Minibinder substitutions against the B12-binding domain of fused isobutyryl-CoA mutase

The target is the B12-binding domain of fused isobutyryl-CoA mutase from Cupriavidus metallidurans.

Target sequence: KVRFVTAASLFDGHDASINIMRRILQSQGCEVIHLGHNRSVQEVVTAALQEDVQGIAISSYQGGHVEYFKYMIDLLREHGGEHIQVFGGGGGVIVPDEIRELQAYGVARIYSPEDGQRMGLAGMITDMAQR

Starting binder: WFENAIKEVKNIDGVISEKMKKSIIKMLRMMKKMLDEYIKKLAEEVDDEDDDEELEELRNEMMWEMAWLLLVVLHLMNQ

Here is the predicted structure of the unmutated complex.
Amino acid sequence: KVRFVTAASLFDGHDASINIMRRILQSQGCEVIHLGHNRSVQEVVTAALQEDVQGIAISSYQGGHVEYFKYMIDLLREHGGEHIQVFGGGGGVIVPDEIRELQAYGVARIYSPEDGQRMGLAGMITDMAQR
Amino acid sequence: WFENAIKEVKNIDGVISEKMKKSIIKMLRMMKKMLDEYIKKLAEEVDDEDDDEELEELRNEMMWEMAWLLLVVLHLMNQ
């Protein structure tokens, strides 16, 4: 019964990746609500609250991403959405210092490609499960 | 990448159930199949060998996108 919202990535193939995963996850009882691209923080938070999701997954890395995530956390806190967990991912340019800063601010997890290369999928699953 | 991921998931001991392992492995196989089919269709529309490098880069980007979304789902299910 997992439901989560995704917001668009700016790289090629993002929508295709989301569509593939939505079909796979739907067969497992998970619902992905994809908002498309160029969504404001307010639009994403509004959709997450309206859909009563457990998570928001953001796959967009461009300038201003630290402020983007922080504002999303702020709006969720202001509107009773503190239970909604925010995740970041994709092939962006969020550096380790920014990941630490954002996770300390309230982002549940940011997955970097460097972490994927270093830990592998099994390593990331084990890390998540032991926490 | 998918083959290594499946092998490593099989070897996870004690932190996730065997039912969860089987579900993850099934999803990884579906992810590989559907990504391969998508990239193959794109390659059939392209005549230029220079696009092979672009398609490989796209495949890798899509693979990572799908992988971290799987982790998000697993995180939320673990709650």
């Amino acid at each position: 019964k997992v439901r989560f919202v995704t917001a668009a990535s700016l790289f090629d193939g993002h929508d295709a990746s989301i569509n593939i995963m939505r079909r796979i996850l739907q067969s497992q009882g998970c619902e992905v609500i994809h908002l498309g691209h160029n969504r404001s923080v307010q639009e994403v938070v509004t959709a997450a609250l309206q859909e009563d999701v457990q998570g928001i997954a953001i796959s967009s890395y461009q300038g201003g991403h630290v402020e983007y995530f922080k504002y999303m956390i702020d709006l969720l806190r202001e509107h009773g959405g503190e239970h909604i967990q925010v995740f970041g991912g994709g092939g962006g340019v969020i550096v380790p210092d920014e990941i630490r800063e954002l996770q300390a601010y309230g982002v549940a997890r940011i997955y970097s490609p460097e972490d994927g290369q270093r830990m592998g999928l099994a390593g990331m699953i084990t890390d998540m499960a032991q926490r | 990448w998918f083959e290594n991921a499946i092998k490593e998931v099989k070897n996870i001991d004690g932190v996730i159930s065997e039912k969860m392992k089987k579900s993850i492995i099934k999803m990884l196989r579906m992810m590989k199949k559907m990504l391969d089919e998508y990239i193959k269709k794109l390659a059939e529309e392209v005549d230029d060998e220079d696009d092979d490098e672009e398609l490989e880069e796209l495949r890798n980007e899509m693979m990572w996108e799908m992988a971290w979304l799987l982790l998000v789902v697993l995180h939320l299910m673990n709650q």

None of these binders has been made or assayed; all structures and binding effects are predictions.

The first variant, D13N, E54R and W68F, is predicted to be harmless but no better, so the starting design remains the baseline. In binder helix 3, F68 keeps the tryptophan's contacts with target A57, I58, S59, G88, G89 and Y111 and adds F87, while binder W64 loses its hydrogen bond to the target G90 backbone. The smaller ring seems sufficient here. Binder positions 13 and 54 lie outside the interface.

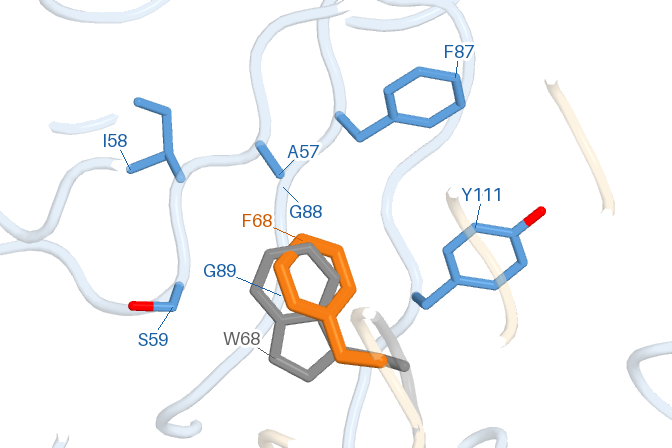
W68F beside target A57, I58, S59, F87 and Y111, with the old side chain gray, the new one orange and target residues blue. Only one of the repeated predictions is pictured each time, with dashes for its possible hydrogen bonds; the text counts only contacts that most of the models share.

Combining E61D, W68F, V73A and H75S is slightly favored by the calculation and becomes the baseline. All four shrink side chains in helix 3. D61 still meets target F11, F68 again adds target F87, and A73 keeps target L25 but leaves F4. S75 stays against target F87 without the histidine's hydrogen bond to Q85. Binder V72 and L76 gain target A57 and Q85 respectively, so less bulk may let the helix seat better.

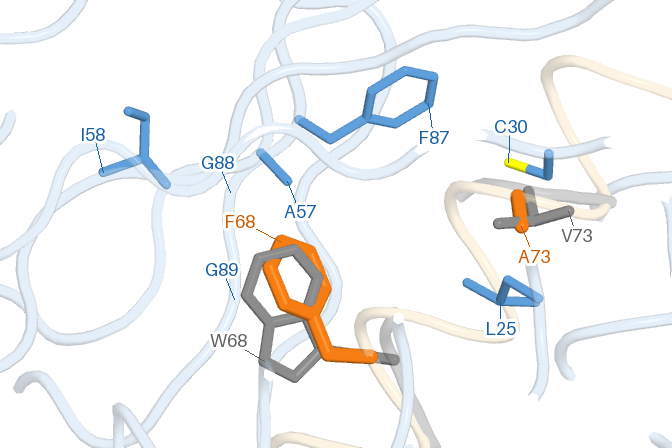
W68F and V73A with target L25, A57, I58 and F87.

For I12L, I24A and K26T, the predicted effect is slightly positive, and all three carry forward. Loop residue L12 covers target A122 and I125, as isoleucine does. In helix 2, A24 gives up contact with target I125, and T26 grazes target Q28. Binder E8 now reaches target A122, but these small exchanges offer no clear explanation.

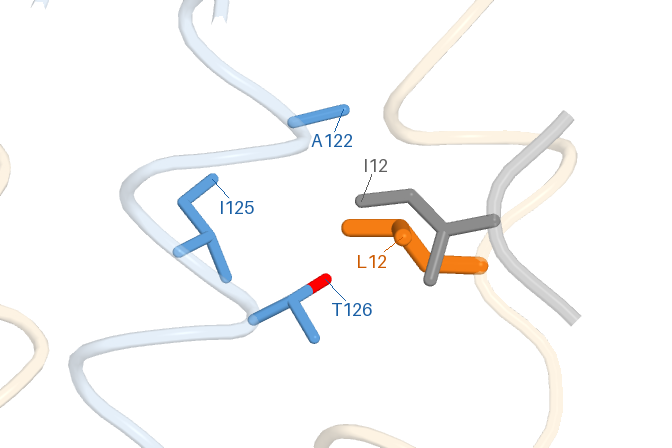
I12L near target A122, I125 and T126.

K19S, M34L and A67L together leave the prediction about level and are not kept. In helix 2, position 19 makes no lasting contact, and L34 holds target I20 and I24 but loses R23. L67 in helix 3 reaches target L121, which alanine does not, and binder V9 joins it. Binder L71, however, loses target L121 and I125, perhaps cancelling the gain.

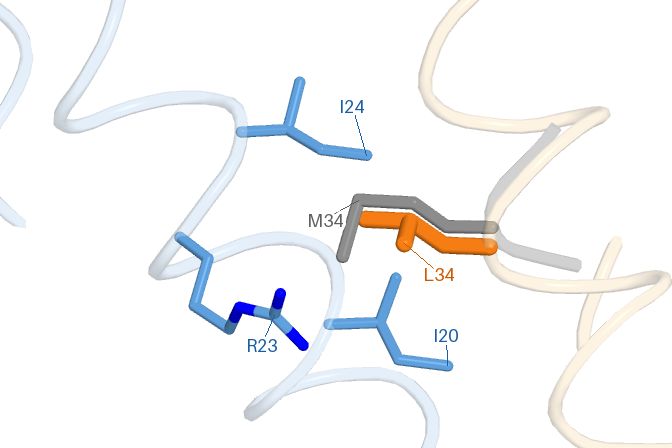
M34L with target I20, R23 and I24.

The variant M20N, M34L, E44K and E57K is computed to be neutral, and the baseline stands. L34 again retains the hydrophobic target pair I20 and I24 while releasing R23. The other substitutions, in helices 2 and 3, have no stable target partner before or after, which may be why two charge reversals are tolerated.

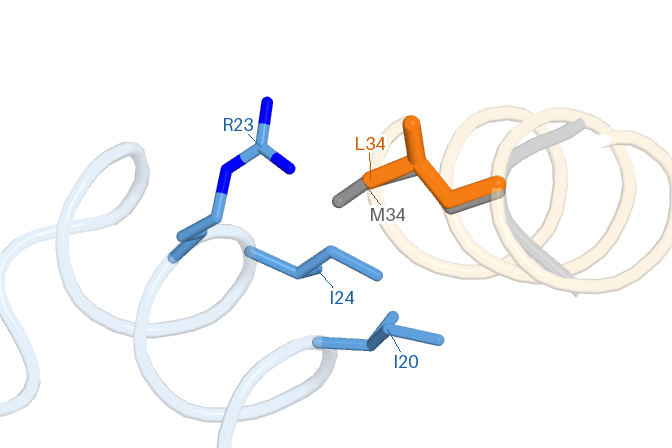
M34L beside target I20, R23 and I24.

A5E alone has no appreciable predicted effect and is set aside. This helix 1 position stays against target L121 and adds a hydrogen bond to its backbone, while neighboring binder E8 loses target A122. An extra hydrogen bond need not pay, since a carboxylate must shed water to form it.

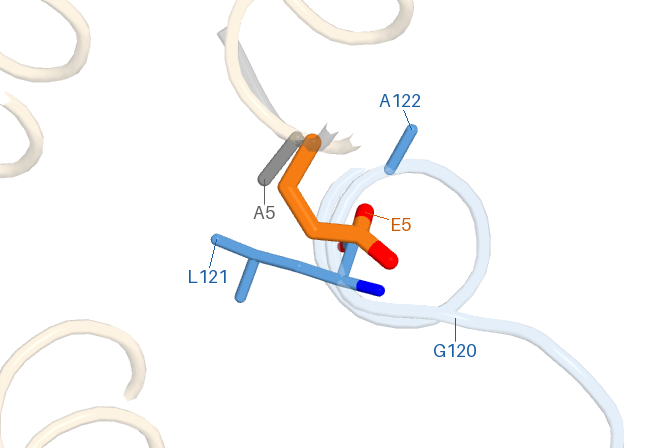
A5E with target G120, L121 and A122.

Together, R29E, M34L, E54R and E57K are predicted to be harmful and are dropped. L34 loses target R23 as in the neutral variants, and the other positions remain off the interface, so the contacts do not explain the decline. R29E in helix 2 is the only substitution not already seen in a neutral variant, but the combination of charge reversals could equally be responsible.

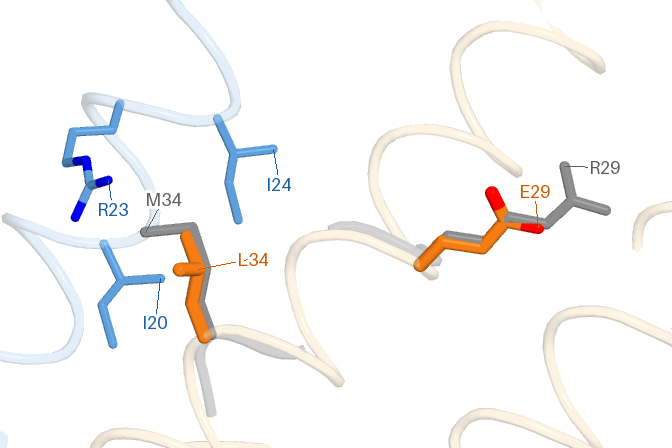
M34L and R29E, with target I20, R23 and I24.

The calculation favors A5E, K7E, E54R and A67L, which form the new baseline. E5 hydrogen-bonds to the target L121 backbone, and binder L67 and V9 gain contact with the same residue, this time with no loss at binder L71. Positions 7 and 54 do not engage the target. Fuller enclosure of target L121 is a plausible cause, although A5E alone and A67L in other company are neutral, so the credit belongs to the set.

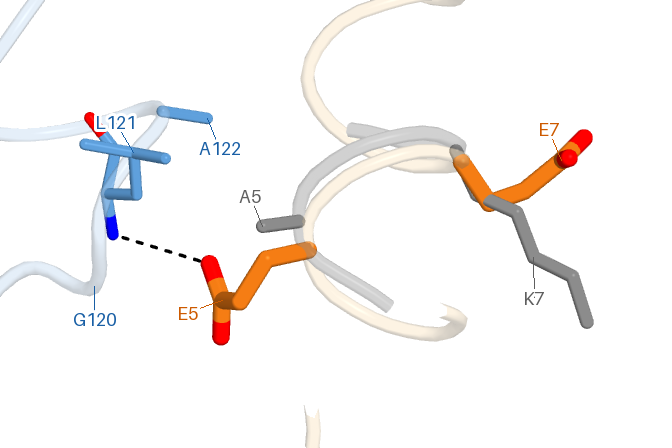
A5E and K7E, with target G120, L121 and A122.

W1F is predicted to be helpful and is adopted. In the baseline, the tryptophan at the binder's N-terminus only brushes target L121, and phenylalanine makes no persistent contact. The benefit belongs to this single substitution, but the interface does not show why.

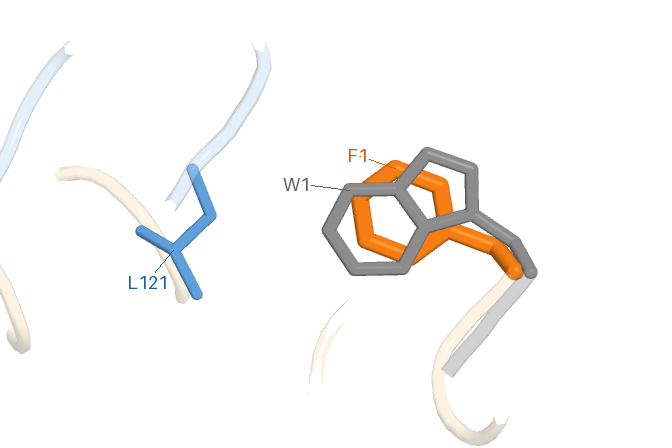
W1F and target L121.

With Y38F, W64H, E65M and F68L, the predicted effect is negligible, and the baseline is unchanged. F38 in helix 2 keeps target A16. In helix 3, H64 loses target G116, M65 stays near target H14 and S59 without the glutamate's hydrogen bonds, and L68 retains only target S59, G89 and Y111. This region appears more tolerant than its extensive contacts suggest.

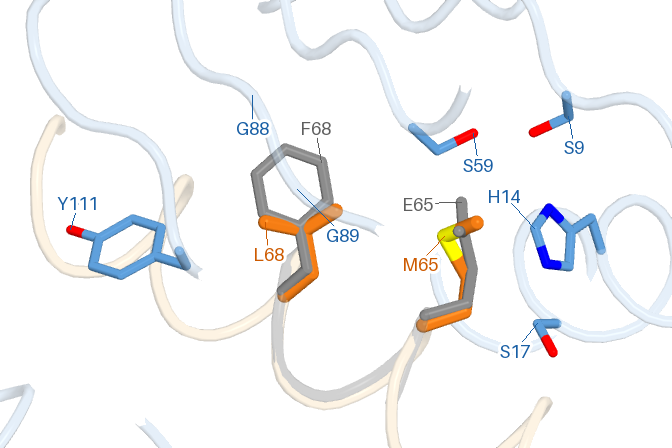
F68L and E65M among target H14, S17, S59, G89 and Y111.

Q79N is predicted to be harmless, with no gain to carry forward. Both amides at the binder's C-terminus hydrogen-bond to target Q85, suggesting that the chain end accommodates either length.

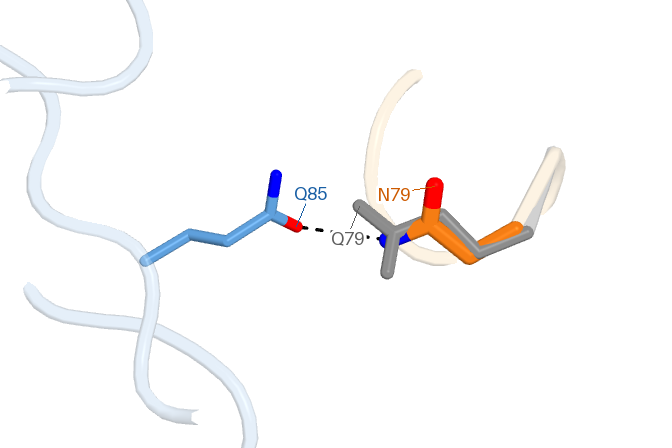
Q79N with target Q85.

F68V is neither favored nor disfavored by the calculation, so phenylalanine stays. Valine gives up the ring's broad packing against the target strands and merely skims target F11, G89 and Y111. Binder L58 and M62 gain target H14, and binder E65 trades a hydrogen bond to target S59 for one to S17. These adjustments may compensate for the missing ring.

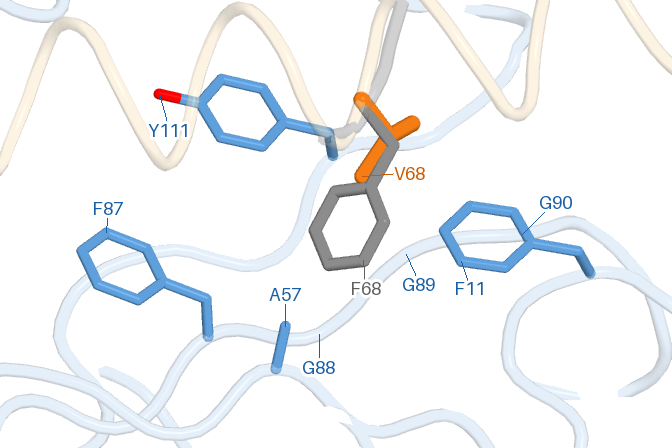
F68V amid target F11, A57, F87, G89 and Y111.

The predicted effect of D13N, Y38D, E65I and N78S is negative, and none is retained. D38 replaces an aromatic contact on target A16 with a charge against hydrophobic target I20. I65 loses the hydrogen bonds to target H14 and S59, and S78, at the end of helix 3, loses target M128. N13 stays off the interface. Since the neutral variant containing E65M also lacks those hydrogen bonds, likelier causes are the poorly placed charge, a beta-branched residue in the helix or the lost packing, though none is isolated.

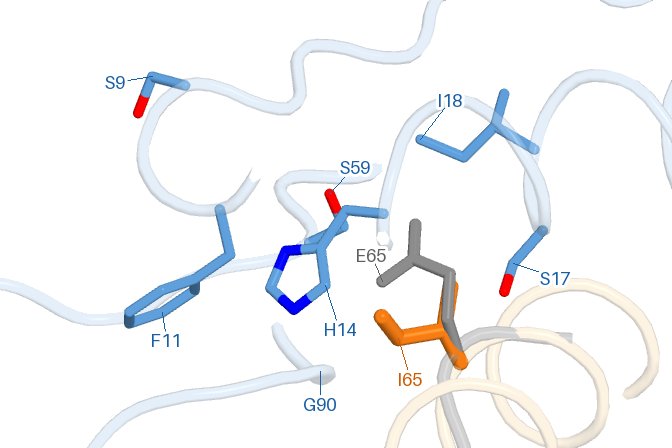
E65I with target F11, H14, S17, I18 and S59.

M34L, D36K and D47G are predicted to be slightly helpful and enter the baseline. L34 contacts target I20 and I24, just as the baseline methionine does. Position 36 in helix 2 and loop position 47 have no target partners. Binder E8 replaces E5 in hydrogen-bonding to the target L121 backbone and also bonds to that of A122, but this switch appears in neutral and disfavored variants too. M34L has similarly mixed results, leaving the cause uncertain.

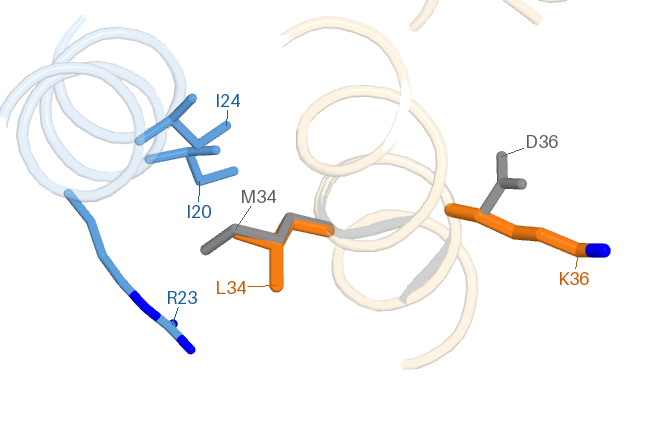
M34L and D36K, with target I20, R23 and I24.

This variant is the best overall, and the calculation favors it over the start by a wide margin.

Final binder: FFENEIEEVKNLDGVISEKMKKSAITMLRMMKKLLKEYIKKLAEEVGDEDDDERLEELRNDMMWEMLFLLLVALSLMNQ

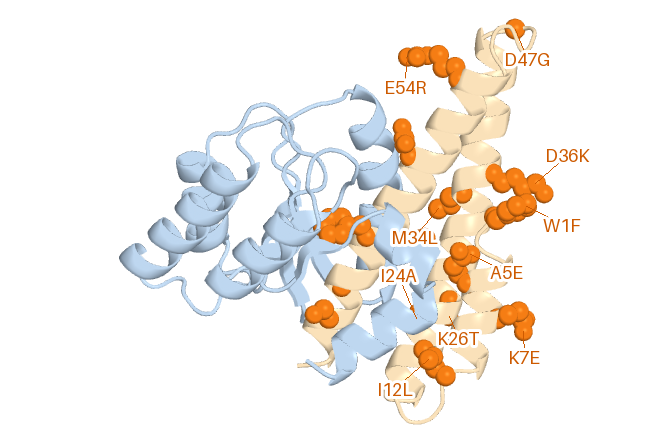
The final complex, with the target pale blue, the binder pale orange and side chains that differ from the start as orange spheres.

The predictions favor a largely hydrophobic helix 3 laid against the target's strands. Binder W64, F68, L71, V72 and L76 cover the surface around target F4, A57, F87 and Y111, with small residues accepted at binder 73 and 75. Position 68 tolerates aromatic and aliphatic side chains alike. Binder E65 and Q79 supply hydrogen bonds to target S59 and Q85 respectively, although variants with M65 or N79 fare about as well.

The target's helices call for nonpolar partners too: binder M27, M30, M31, L34 and Y38 along target A16, I20, M21 and I24, and binder V9, L12, I16 and L28 around target L121 and I125. Glutamates at binder 5 and 8 can reach the nearby target backbone, and E5 with L67 is favored as part of a set. Phenylalanine is preferred to tryptophan at binder position 1. The combinations to avoid are D38 with I65 and S78, and the joint charge reversals at 29, 54 and 57. Added contacts alone are a poor guide to a better prediction.